User: What surface does this 65-residue minibinder cover on the bacterial YbaK/aminoacyl-tRNA synthetase-associated domain-containing protein?

Target: MLGTTVTLYNTLDELGIDYTEVTHPAVTTMEAAQFVRTLIDGTPIKNLFLTNRKGNYYLVLMSEDRRADLKALAQIIGTGRLSFANADDLRRVLNLEPGSVTPLALINDADQQVEVLVDTALAGQRLLMHPNTNTKAMSPEYGDLLRFIGHTGHGYRFI

Starting binder: QPLVGLVKAYEDAKGNFVVEQIAPALPVVVKIKLRPSASPAERRAAVERMKEVKRILEAEVRRLQ

Computed backbone of the complex, before any changes:
């Protein structure tokens, strides 16, 4: 946990963002993970943290039902070949450990290195994500998530 | 055995609706945060959700005993 956790919750409060949050122990079984999900409403999302190997980073938020197609995403973005960013990139850019990728970590990208792409299928839903740690789950509404992303200074486009 | 000492639901000093399981078997905290401008209907819905979460946790405590 880094010095930005207080900043995250203060920002959510300042923006008037409603949410439910569950704090739970690290879960090591599917049964425990499924139980935690009964305590909180929200649609799980895929979080793809990608790079073009030229210092550019992309965070793609998409429906779990949609297959990731990095070649198609590179064409939409207008960039060279995309690959998944590694654990060192995740720590450096978003200040996260592997397994906890979340759009809420955009608050840690002070240089706005990340461009965000948002699947239109997510609209109108409450979205389930980590608040920068894998022992918590949080469910802000889609429109509030977009307000949060904009507040962090990041641009986004729809896919 | 009464379940009151194992699962608590309350409103905290910041106005969040909180449900926590005190028993060590599954230490979870659920917090429902509403913006200060939330309507009475929104607050009532949050209270009903808090009650539902409490029921879910109480059922799990019973299952584990």
């Amino acid at each position: 946990m880094l010095g930005t956790t207080v900043t995250l919750y203060n920002t959510l409060d300042e923006l008037g963002i409603d949410y439910t949050e569950v704090t739970h122990p690290a879960v090591t079984t599917m049964e425990a993970a499924q139980f935690v999900r009964t305590l909180i409403d929200g649609t799980p999302i895929k979080n793809l943290f990608l790079t073009n190997r030229k210092g550019n980073y992309y965070l793609v938020l998409m429906s779990e039902d949609r297959r990731a197609d990095l070649k198609a995403l590179a064409q939409i973005i207008g960039t060279g070949r995309l690959s998944f960013a590694n654990a060192d990139d995740l720590r450096r850019v978003l200040n996260l450990e592997p397994g906890s990728v979340t759009p809420l970590a955009l608050i840690n990208d002070a240089d706005q290195q990340v461009e965000v792409l948002v699947d239109t299928a997510l609209a109108g839903q409450r979205l389930l994500m980590h608040p920068n740690t894998n022992t918590k789950a949080m469910s802000p509404e889609y429109g509030d998530l977009l307000r949060f992303i904009g507040h962090t200074g990041h641009g986004y486009r729809f896919i | 055995q009464p379940l009151v000492g194992l699962v608590k639901a309350y409103e905290d000093a910041k106005g969040n609706f909180v449900v926590e399981q005190i028993a060590p078997a599954l230490p979870v905290v659920v917090k429902i945060k509403l913006r200060p401008s939330a309507s009475p209907a929104e607050r009532r819905a949050a209270v009903e959700r808090m009650k539902e979460v409490k029921r879910i946790l109480e059922a799990e405590v019973r299952r584990l005993q």

Expert: It covers the target strand from Y19 to T23, the flanking loops, and helical patches around D13 and from E31 to L39. The binder's third strand pairs with that target strand, while its helix lies against target F35 and L39. All structures and binding outcomes here are computed, not measured.

User: What do the binder substitutions P27->N and V29->H do?

Expert: They are expected to enhance affinity, and this design becomes the parent sequence. Both sit in the pairing strand: N27 rests against target P25 as proline does, and H29 keeps the backbone hydrogen bond to target T23. These unchanged contacts don't explain the gain.

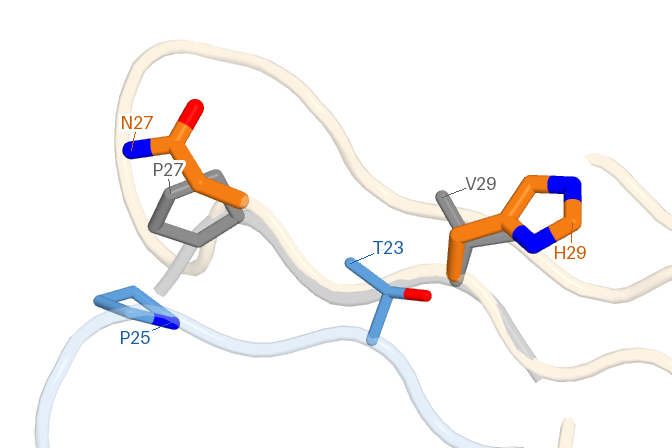
P27->N and V29->H beside target T23 and P25, with old side chains gray, new ones orange and target residues blue. Here and below, any dashes link polar atoms that lie close in one sampled model; the text goes by what most predictions agree on, which may be fewer bonds.

User: What about L26->F with E60->W?

Expert: Predicted binding is about the same, so the parent sequence stays. In the binder's loop, F26 leans more fully on target P25, but N27 loses that contact. On the helix, W60 extends from target F35 to E31 and A32, without evident net benefit.

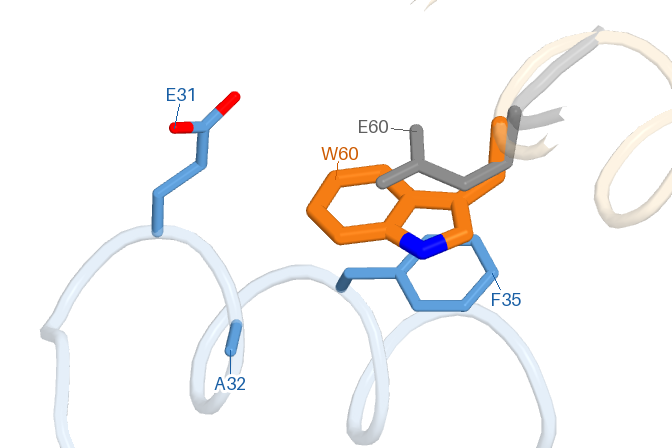
E60->W beside target E31, A32 and F35.

User: And N27->F with I32->L?

Expert: This design is predicted to bind more weakly. F27 only grazes target P25, where asparagine sits snugly, while L32, like isoleucine, skims target Y19 and T20. Leucine's lower preference for strands may contribute.

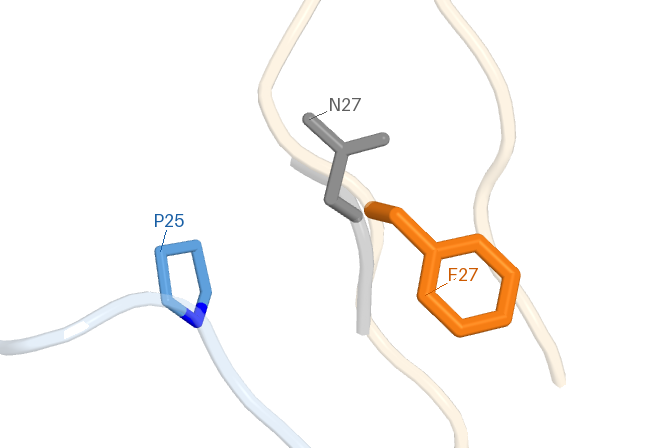
N27->F beside target P25.

User: How do V30->N and R35->N fare?

Expert: Predicted binding is far weaker, with no reliable placement of the binder. In the parent sequence, V30 nestles against target V22 and L39, and loop residue R35 forms a salt bridge with target D18. Asparagine probably replaces neither the hydrophobic contact nor the charge pairing.

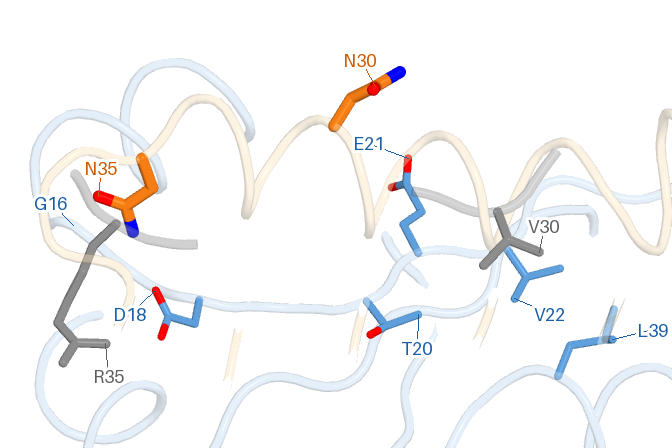
V30->N and R35->N overlaid on the parent pose, near target D18, V22 and L39.

User: K33->Y with L57->W?

Expert: The pair is expected to reduce affinity sharply, and no dependable complex emerges. Tyrosine cannot make strand residue K33's salt bridge to target D13, and tryptophan may crowd target F35 and L39, where helix residue L57 sits. Either could be responsible.

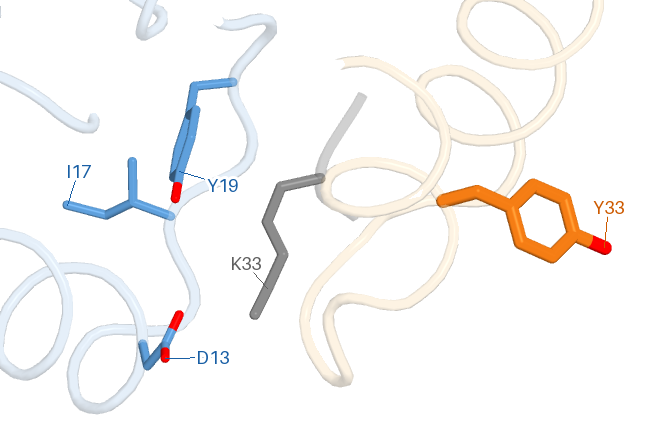
K33->Y overlaid on the parent pose, near target D13, I17 and Y19.

User: What happens with R49->Q and I56->M on the helix?

Expert: Expected affinity is essentially unchanged. Q49 trades arginine's salt bridge to target D41 and hydrogen bonds to the T38 and L39 backbone for a hydrogen bond to target T20. M56 keeps target L39 and exchanges F35 for T38, suggesting some latitude here.

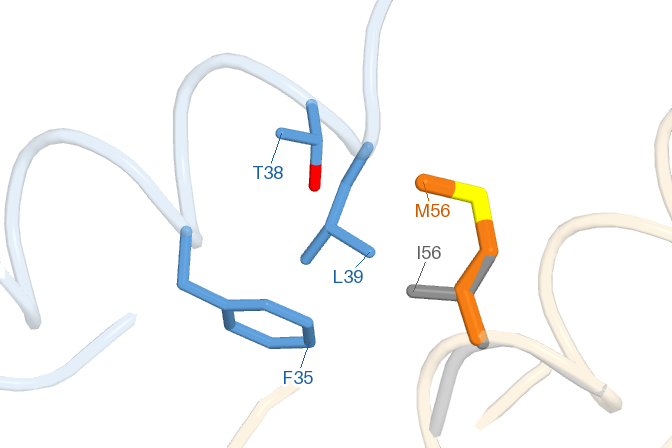
I56->M beside target F35, T38 and L39.

User: And H29->F with K33->Y?

Expert: This design is predicted to bind far more weakly, and its placement is uncertain. Phenylalanine could in principle keep H29's backbone bond to target T23, so suspicion falls on losing lysine's pairing with target D13.

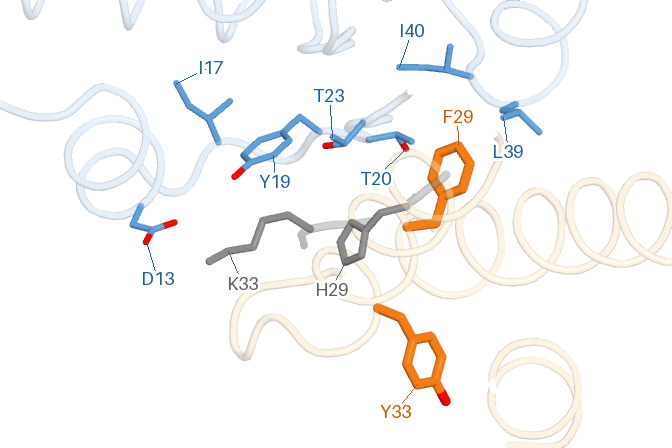
H29->F and K33->Y overlaid on the parent pose, near target D13, Y19 and T23.

User: N27->T with K33->Y?

Expert: Predicted binding is again much weaker, without a trustworthy structure. Threonine might disturb N27's contact with target P25, but the recurring tyrosine is the likelier cause.

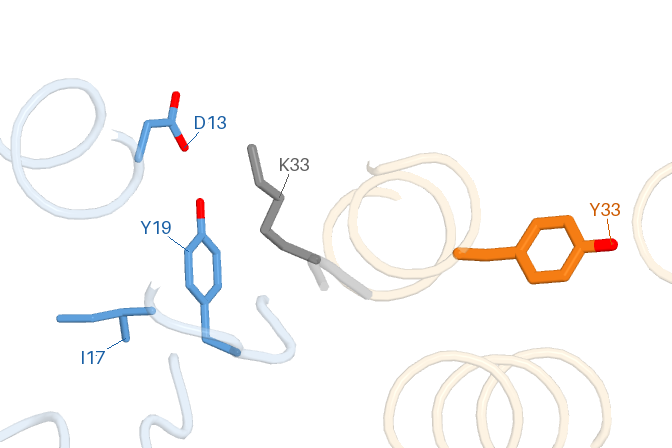
K33->Y overlaid on the parent pose, beside target D13, I17 and Y19.

User: What about V30->N with L34->N?

Expert: They are predicted to diminish binding greatly, leaving no convincing pose. Both strand positions turn polar: V30 normally meets target V22 and L39, and L34 meets target D18. The similar result for both V30->N designs suggests that an amide suits the hydrophobic patch poorly.

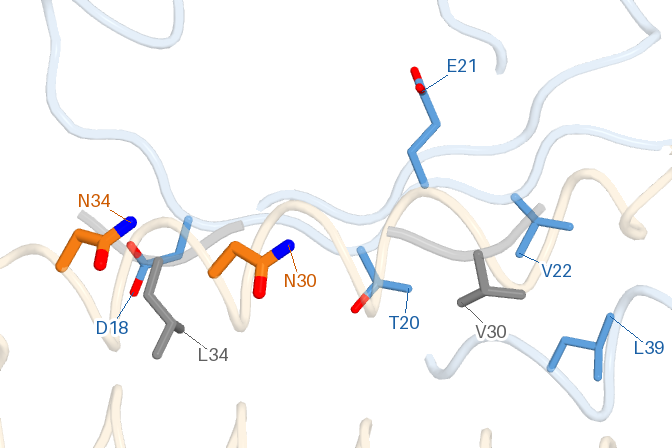
V30->N and L34->N overlaid on the parent pose, near target D18, V22 and L39.

User: H29->Y with K33->Y?

Expert: These substitutions are expected to reduce affinity steeply. The pose is too uncertain to tell whether Y29 keeps the backbone bond to target T23. K33->Y fares alike with every partner, which implicates its bulk or missing charge, though it never appears alone.

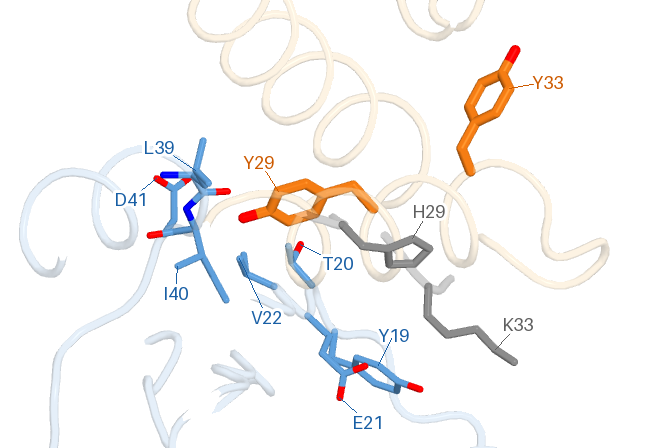
H29->Y and K33->Y overlaid on the parent pose, near target Y19, E21 and V22.

User: How about K31->T with K33->Q?

Expert: Predicted binding is weaker. Both positions keep their backbone bonds, but T31 loses lysine's contact with target Y19, and binder R35 no longer nestles against target D18. Q33 reaches target D13 with a neutral hydrogen bond, plausibly a poor substitute for the salt bridge.

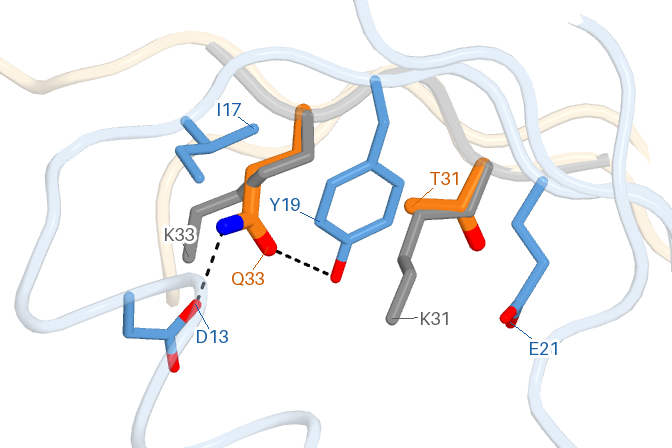
K31->T and K33->Q beside target D13, Y19 and E21.

User: And V28->Y with I32->S?

Expert: This design is predicted to bind much more weakly, with no settled pose. V28 only brushes target V22 through P25 and L39, and I32 skims Y19 and T20, so contacts explain little. These beta-branched residues may instead support the binder's strand.

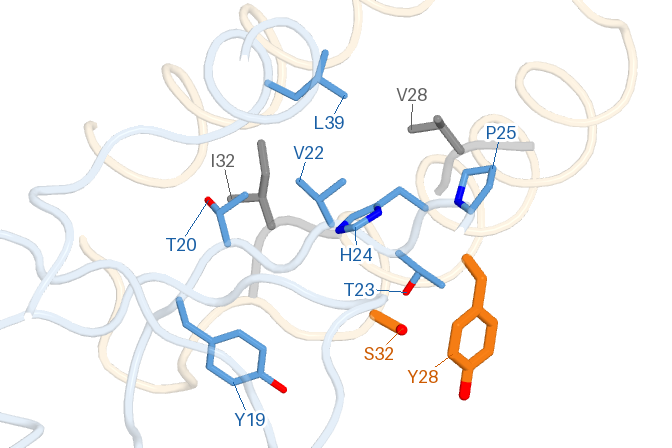
V28->Y and I32->S overlaid on the parent pose, near target Y19, T20 and H24.

User: What do V30->Y and V53->W do?

Expert: They are predicted to diminish binding severely, and the binder docks differently. Position 30 leaves target V22 and L39 for H24 and P25, while helix position 53 goes from grazing target L39 to resting on F35. The rings are probably too large for the original fit.

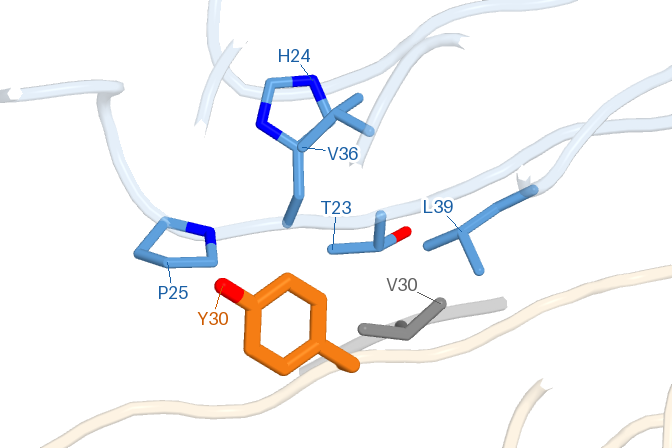
V30->Y near target H24, P25 and L39, with the parent binder overlaid on the variant's pose.

User: V28->N with L34->E?

Expert: Predicted binding is far weaker. N28 only brushes target P25, and position 34 moves from target D18 to T20. The strand slips: binder K31 and K33 pair with target T23 and E21 instead of E21 and Y19. Repulsion between E34 and target D18 may encourage this.

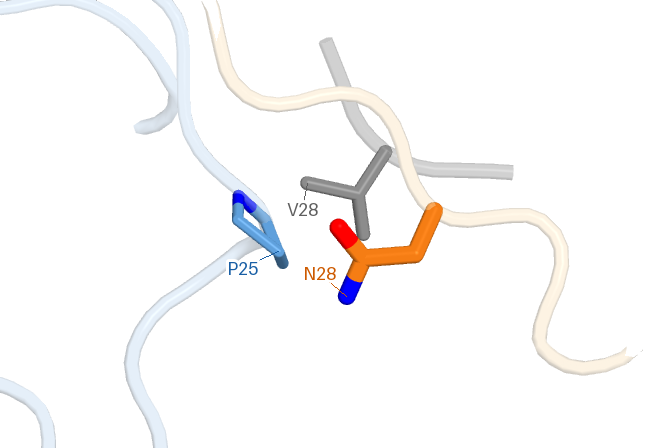
V28->N near target P25, with the parent binder overlaid on the variant's pose.

User: What about K31->H with R35->E?

Expert: The pair is expected to reduce affinity greatly. Their backbone bonds survive, but H31 loses contact with target Y19, and E35 puts a negative charge beside target D18, where arginine makes a salt bridge. That reversal is the likelier culprit.

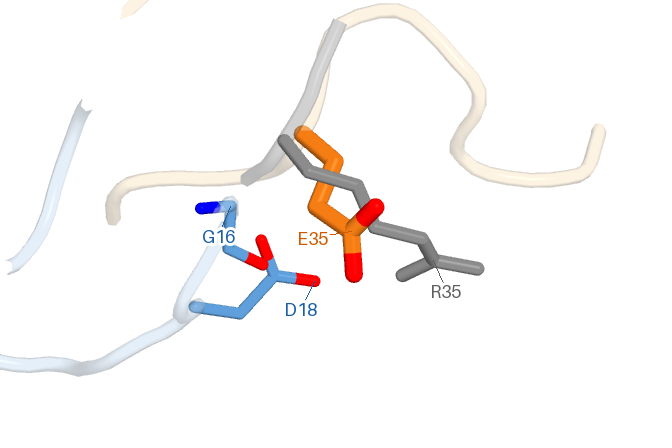
R35->E beside target G16 and D18.

User: And H29->T with K51->R?

Expert: Predicted binding hardly changes, so neither is carried forward. T29 keeps the bond to target T23, which uses only backbone atoms, and helix position 51 has no consistent target contact with either side chain.

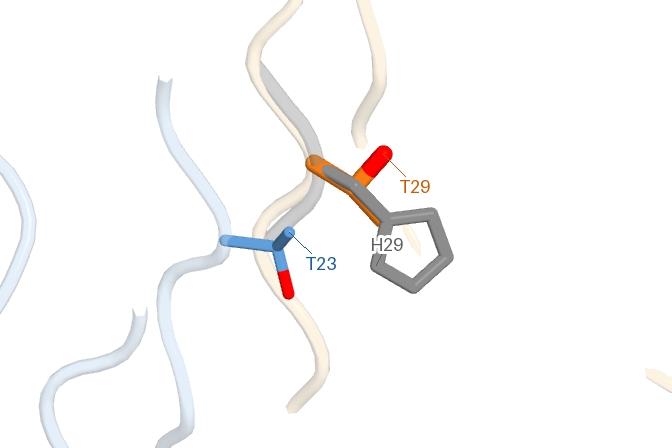
H29->T beside target T23.

User: K33->N with E60->I?

Expert: This design is predicted to bind more weakly. N33 holds on to target Y19 but loses the D13 salt bridge, probably the main cost. I60 still meets target F35, although binder I56 loses that contact and R49 loses its bond to target T38.

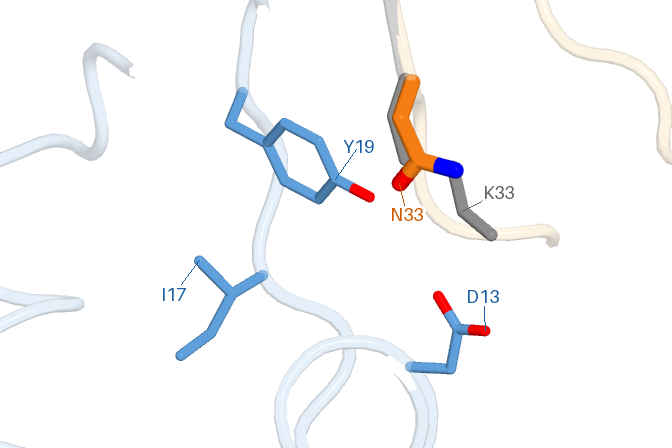
K33->N beside target D13, I17 and Y19.

User: How do V30->M and K33->A fare?

Expert: They are predicted to diminish binding drastically, with no reliable pose. Alanine cannot pair with target D13, and methionine may fit target V22 and L39 less neatly than compact valine. Their effects can't be separated.

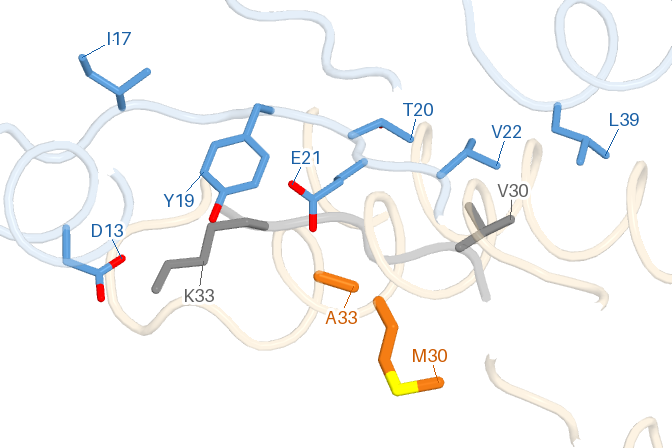
V30->M and K33->A overlaid on the parent pose, near target D13, V22 and L39.

User: And N27->G with E60->R?

Expert: This design is predicted to bind far more tightly and becomes the parent sequence. R60 keeps the contact with target F35 and adds a salt bridge to E31, while G27 only skims target P25. Elsewhere, binder K14 gains a hydrogen bond to target N10 and a salt bridge to D13, while I56 and L57 leave target F35 and R49 loses its bond to L39. Better charge matching and glycine's flexibility may let the binder resettle, but neither substitution can be credited alone.

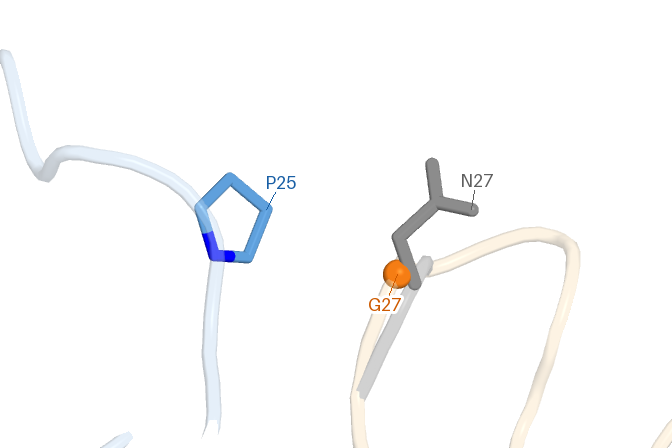
N27->G beside target P25.

User: Which design ranks best overall?

Expert: That one, which carries P27->G, V29->H and E60->R relative to the start. Its predicted binding is far stronger than the starting binder's, and its interface is modelled with confidence.

Final binder: QPLVGLVKAYEDAKGNFVVEQIAPALGVHVKIKLRPSASPAERRAAVERMKEVKRILEARVRRLQ

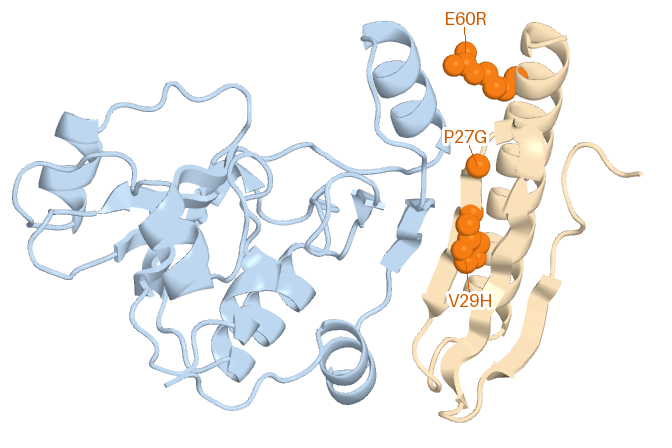
The whole final complex, with the target pale blue, the binder pale orange and side chains that differ from the start as orange spheres.

User: What does this target want from a binder?

Expert: The predictions favor a strand whose positions 29, 31 and 33 pair with the backbone of target T23, E21 and Y19, with positive charges facing nearby acids. Binder K33 and K14 meet target D13, R35 meets D18, and R60 meets E31.

They also favor compact, hydrophobic valine at binder position 30 against target V22, along with V28, K31, I32 and L34 in the strand, and aliphatic helix residues at 56 and 57 over target L39. Glycine suits position 27, at least alongside R60, while 29, 49 and 51 tolerate some change.

Since the substitutions come in pairs, individual warnings are inferences. The predictions argue against replacing K33, especially with tyrosine, putting polar or larger residues at 28 or 30, and placing acids at 34 or 35 near target D18.